Researcher: The target is a PaaI family thioesterase from Alphaproteobacteria.

Target sequence: MSVPPDRADRERPAPVPAPPPQGFVQLTGRGGYTTHNGPWYEKHDETGRLIRGFRVLPHHLNALGIIHGGLLSAFLDTTMGSAVWLATRRRAVTLRLQLDYLNNTRLNDWVEGVAECSGFDAEVAYVTARLYCRRHTLATGQGVFALLSPRRKD

Starting minibinder sequence: MVKIKKVYDEEKGQIVTRVETELAVIDVYVDGDNAVLEIRYKNGLVSHFVMPAKHYDFALKEMRFLANNE

All structures and binding changes here are computed predictions, not measurements.

What does M51W+F65D do to the binder?

Modeller: It is predicted to diminish binding. On strand 5, Trp51 touches target Tyr126 just as methionine did. On the helix, Phe65 covered target Val114, Ala115, Glu116, Thr128 and Ala129, whereas Asp65 gives up that patch and brings a negative charge near Glu116. That seems the likelier cause, though the substitutions come together.

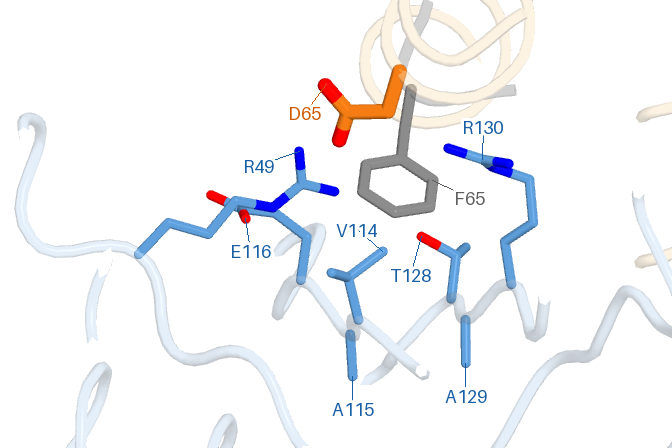
F65D beside target Val114, Ala115, Glu116 and Thr128, with the old side chain gray, the new one orange and target residues blue. Each close-up shows one of several predicted models, with close polar atoms joined by dashes; only those that persist from model to model count as bonds in the text.

Researcher: What about E62V+F65A, both on the helix?

Modeller: That is expected to hurt badly. Val62 still touches target Ser118 but loses the glutamate's hydrogen bond to it, and Ala65 reaches only Thr128 of the phenylalanine's patch. The salt bridge from binder Lys61 to target Glu116 also goes. Lost polar and nonpolar contacts may both contribute.

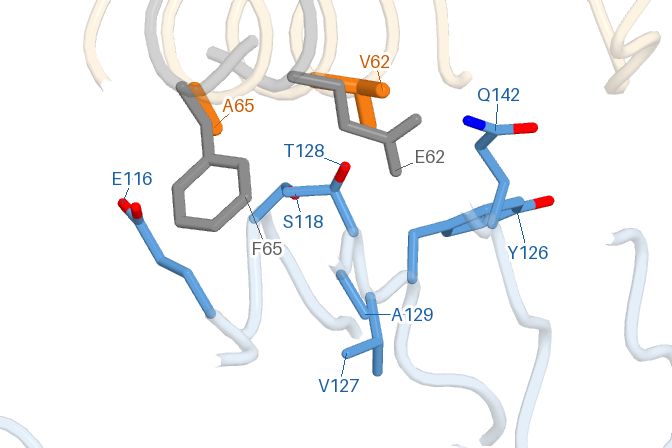
E62V+F65A with target Glu116, Ser118 and Thr128.

Researcher: And E62D+L66H, on the same helix?

Modeller: The calculation strongly disfavors it. Binder Glu62 bonded to target Ser118, and binder Leu66 rested against target Thr140. The variant shortens the acid and makes the leucine site polar, but it cannot be placed reliably, so its contacts are unknown.

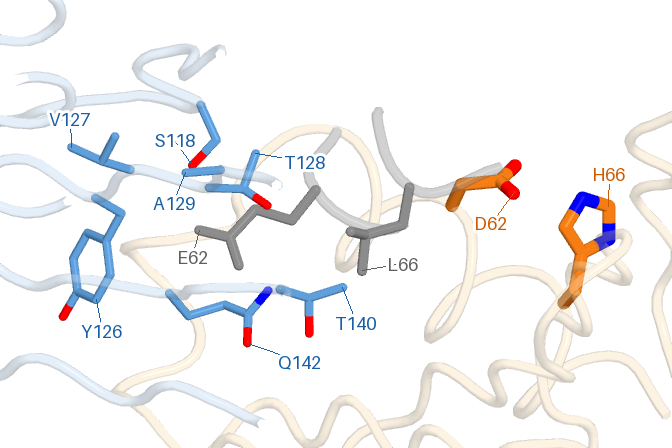
E62D+L66H laid onto the earlier design's pose, near target Ser118, Thr128 and Thr140.

Researcher: How does I26L, on strand 3, fare?

Modeller: It is predicted to be very damaging, with no dependable binding arrangement. Binder Ile26 has no consistent target contact, so contacts don't explain this. Its shape might matter to the binder's own fold.

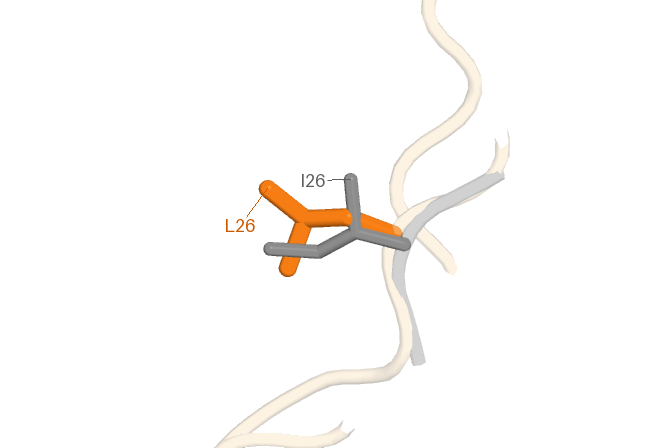
I26L laid onto the earlier design's pose, with no target residue close enough to draw.

Researcher: What happens with H48Y+R64Q?

Modeller: This pair is predicted to boost binding and becomes the working design. Position 48, on strand 5, keeps its backbone hydrogen bond to target Gln98, while neither arginine nor glutamine at helix position 64 steadily touches the target. Binder Lys61 even loses its salt bridge to target Glu116, so the contacts leave the gain unexplained.

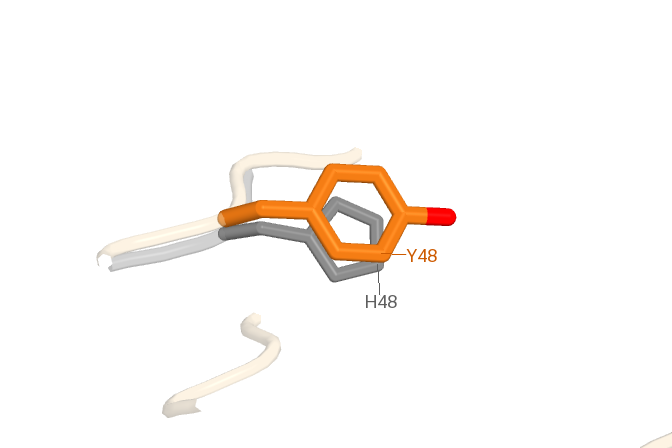
H48Y, with no target residue near enough to show.

Researcher: And I15E, on strand 2?

Modeller: It is predicted to be tolerated, with no real change, and is not kept. Neither side chain engages the target, which may be why the added charge matters little.

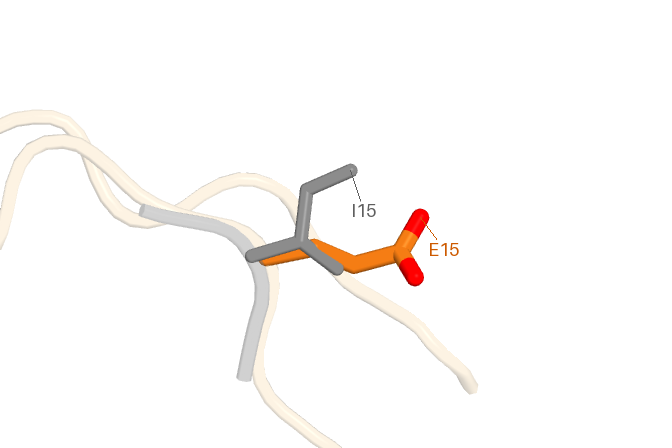
I15E, with no target residue within drawing range.

Researcher: What about F65L+N69E, on the helix and the loop after it?

Modeller: Binding is predicted to diminish sharply. Binder Phe65 covered the target patch around Val114, and binder Asn69 lay against target Arg130. Leucine stays hydrophobic and glutamate could in principle pair with arginine, but no trustworthy placement emerges to show what either does.

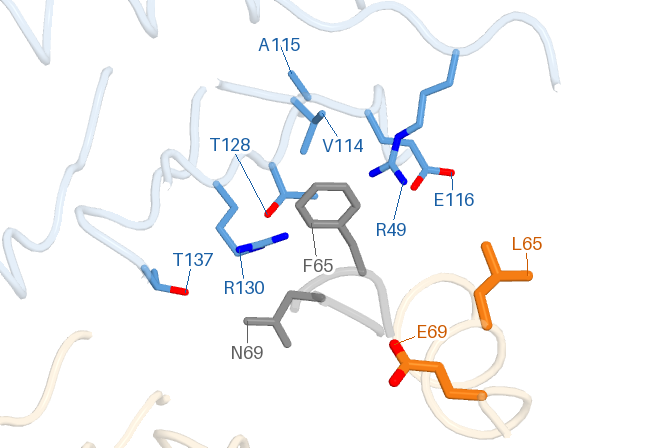
F65L+N69E laid onto the earlier design's pose, near target Val114, Glu116, Thr128 and Arg130.

Researcher: How does E62L+E70Y compare?

Modeller: It is expected to hurt considerably. Leu62 touches target Ser118, Val127 and Thr128, but its side chain cannot hydrogen-bond. At the binder's tip, Glu70 grazed target Arg130, while Tyr70 finds no lasting partner. Binder Leu66 also leaves target Thr140. Putting a hydrocarbon against hydroxyl groups may be costly, though neither substitution is tested alone.

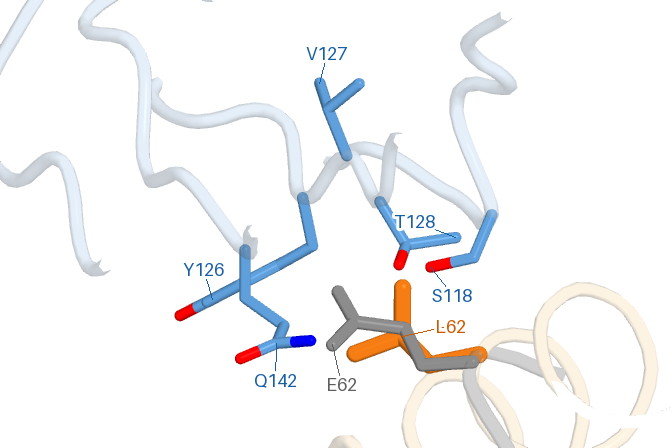
E62L with target Ser118, Val127 and Thr128.

Researcher: And L23F+F65Y?

Modeller: This variant is heavily disfavored by the calculation. In a binder loop, Phe23 contacts target Thr140, whereas leucine met Thr137. Tyr65 keeps most of the phenylalanine's patch but loses target Ala129. The bulkier loop residue or the added hydroxyl may fit poorly, but these modest shifts don't fully explain so large a drop.

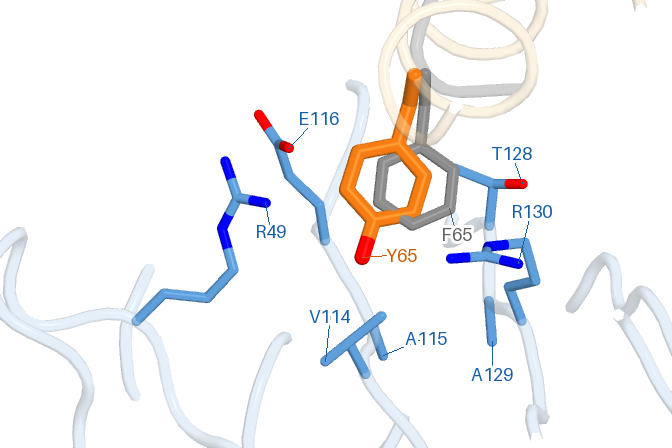
F65Y with target Val114, Ala115, Glu116, Thr128 and Ala129.

Researcher: What does F58H do on the helix?

Modeller: It is predicted to be damaging. Phe58 lies across target Ser118, Gly119, Phe120 and Tyr126. Histidine loses the Phe120 contact, and binder His55 loses its hydrogen bond to target Asp121. A smaller, more polar ring probably covers this surface less well.

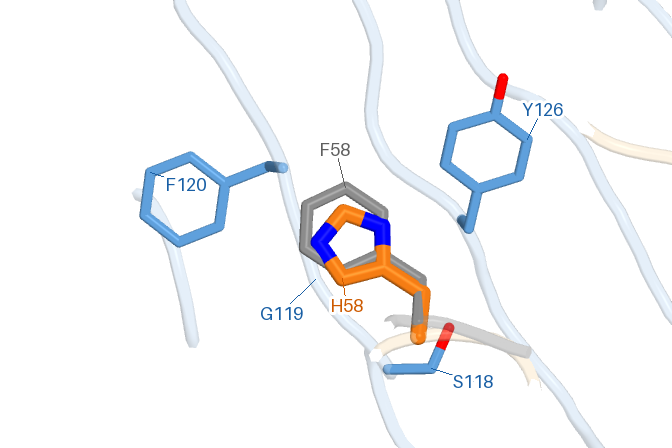
F58H with target Ser118, Gly119, Phe120 and Tyr126.

Researcher: What about D27S, on strand 3?

Modeller: It is expected neither to help nor to hurt, so the working design stands. Neither residue holds a target contact. Binder His55 settles against target Asp121, without evident benefit.

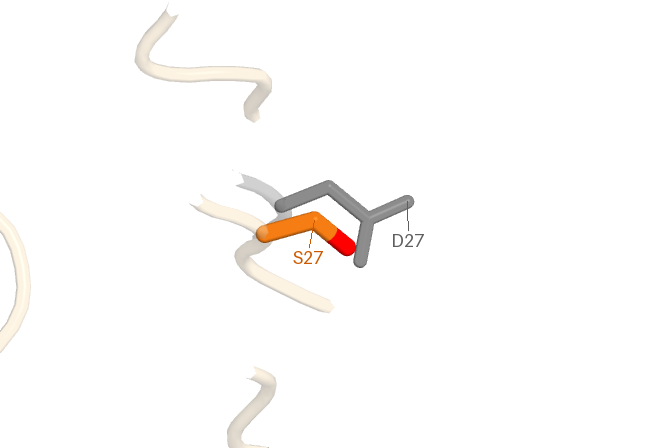
D27S, with no target residue close enough to draw.

Researcher: And E62S?

Modeller: It is predicted to be advantageous and joins the working design. Glutamate hydrogen-bonded to target Ser118, while serine bonds to both Ser118 and Thr128. Binder Leu66 now reaches Thr128 too, although binder Phe49 loses touch with target Gly143. A small hydroxyl side chain plausibly matches the target's hydroxyls and lets the helix sit snugly. Valine, aspartate and leucine all lack that group.

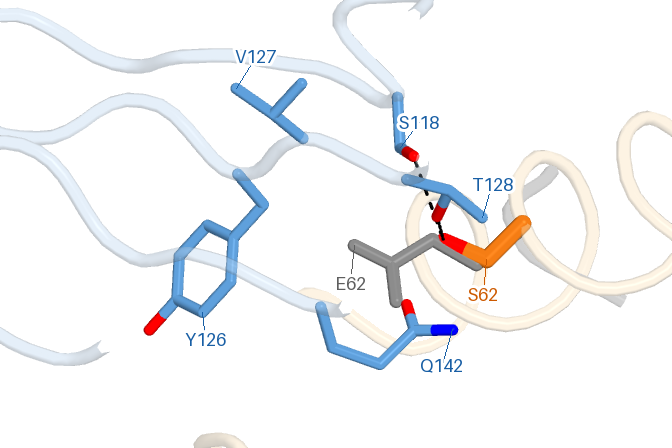
E62S with target Ser118, Tyr126 and Thr128.

Researcher: How does H55D, in the loop before the helix, fare?

Modeller: It is predicted to diminish binding greatly. His55 hydrogen-bonds to target Asp121 and nestles against it and Tyr126. Aspartate would remove the ring and set one acid beside another. Repulsion is only an inference, since the variant's position on the target is uncertain.

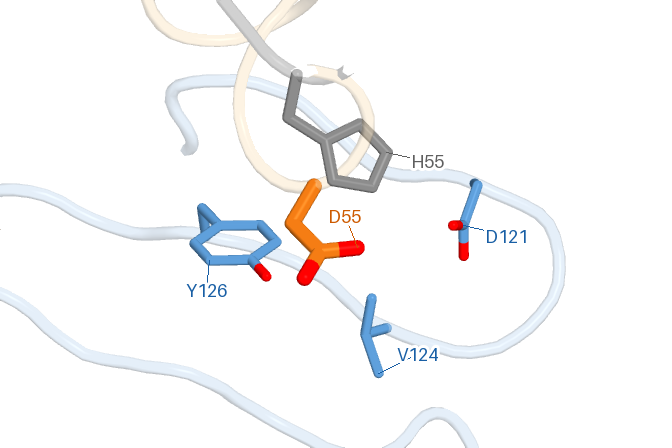
H55D laid onto the earlier design's pose, near target Asp121, Val124 and Tyr126.

Researcher: What about Y48H, which restores the original residue?

Modeller: The reversal is predicted to be tolerated, changing little, and Tyr48 stays. The bond to target Gln98 persists, as it uses the binder's backbone. This hints that R64Q mattered in the earlier pair, although Ser62 has since changed the background.

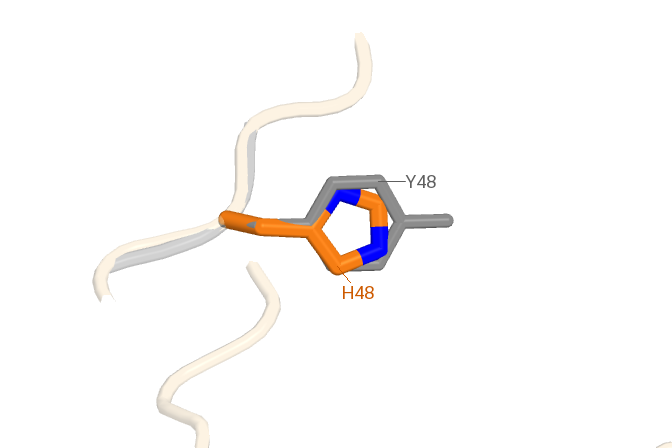
Y48H, with no target residue near enough to show.

Researcher: And F58Y?

Modeller: The calculation neither favors nor disfavors it, so Phe58 remains. Tyrosine keeps the contacts with target Ser118, Gly119, Phe120 and Tyr126 and adds a hydrogen bond to the Phe120 backbone. Taken with histidine, this suggests the six-membered ring is what counts. The new bond may merely repay the cost of taking a hydroxyl out of water.

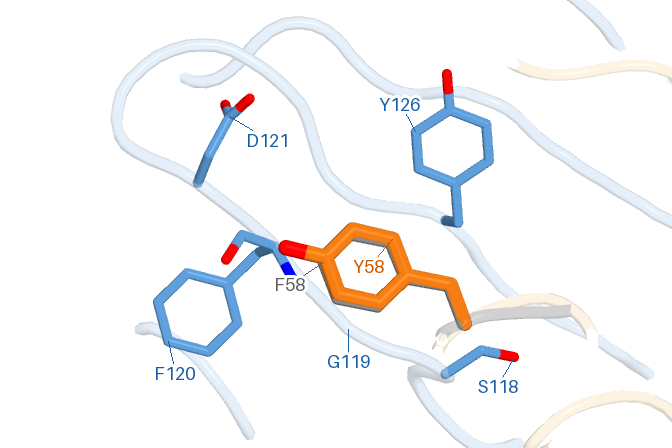
F58Y with target Ser118, Gly119, Phe120 and Tyr126.

Researcher: What does Y41R do on strand 4?

Modeller: It is expected to hurt. Tyr41 hydrogen-bonds to target Asp100 and Thr140 and leans on Asp100 and Leu102. Arginine forms a salt bridge with Asp100 and retains the Thr140 and Leu102 contacts. However, binder Ser47 and Ser62 lose their bonds to target Asp100 and Thr128, respectively, and binder Leu23 leaves Leu102. Those losses seem to outweigh the salt bridge and some added packing by binder Phe49 and Phe65.

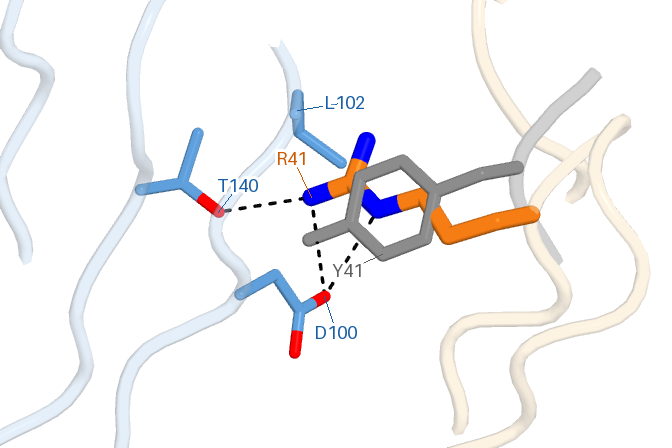
Y41R with target Asp100, Leu102 and Thr140.

Researcher: And I39L, on the same strand?

Modeller: It is predicted to be tolerated, without gain, and is not adopted. Isoleucine only brushes target Asp100 and Gln142, and leucine only brushes Thr140, so probably little is at stake in the swap.

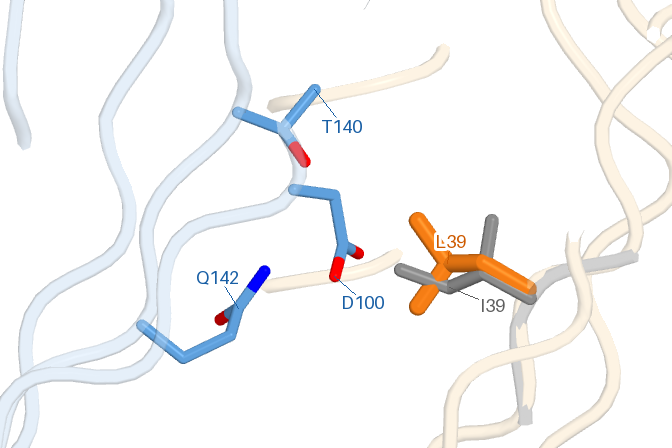
I39L with target Asp100, Thr140 and Gln142.

Researcher: Which design comes out best overall?

Modeller: The one carrying H48Y+E62S+R64Q. The calculation favors it by a wide margin over the start, and its interface is confidently predicted.

Final sequence: MVKIKKVYDEEKGQIVTRVETELAVIDVYVDGDNAVLEIRYKNGLVSYFVMPAKHYDFALKSMQFLANNE

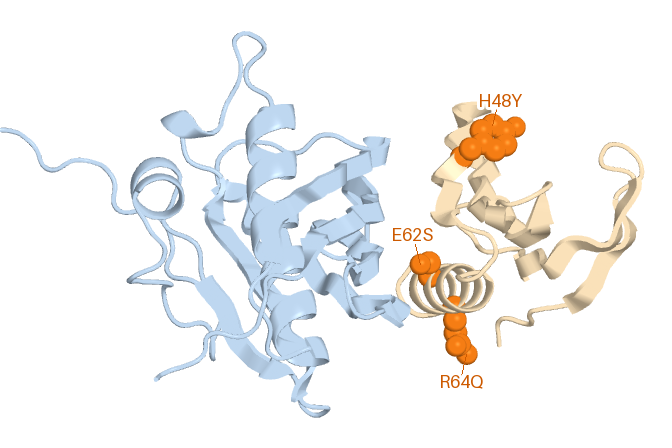
The whole final complex, with the target pale blue, the binder pale orange and the side chains that differ from the start as orange spheres.

Researcher: What does this target want from a binder?

Modeller: The predictions favor aromatic rings spread over the target's strands, with well-matched hydrogen bonds among them. On the binder's helix, that means phenylalanine or tyrosine at 58 against target Ser118 to Phe120, and serine at 62 bonding to target Ser118 and Thr128. Binder Phe65 looks worth keeping over target Val114 to Glu116, although every replacement came with a second substitution. Binder Leu66 adds contact with target Thr128 and Thr140.

Elsewhere, the predictions favor binder His55 beside target Asp121 and binder Tyr41 beside target Asp100 and Thr140. Binder position 48 bonds to target Gln98 through its backbone and accepts histidine or tyrosine. Binder Phe49 spans target Arg96, Gln98, Tyr126, Gln142 and Val144, though no variant tests it.

They argue against aspartate at binder position 55, histidine at 58, arginine at 41 and, less certainly, hydrophobic residues at 62. An extra salt bridge or hydrogen bond need not improve predicted binding. Nor is a position safe just because it lacks target contacts: I15E and D27S are predicted to be tolerated, but the seemingly mild I26L is strongly disfavored.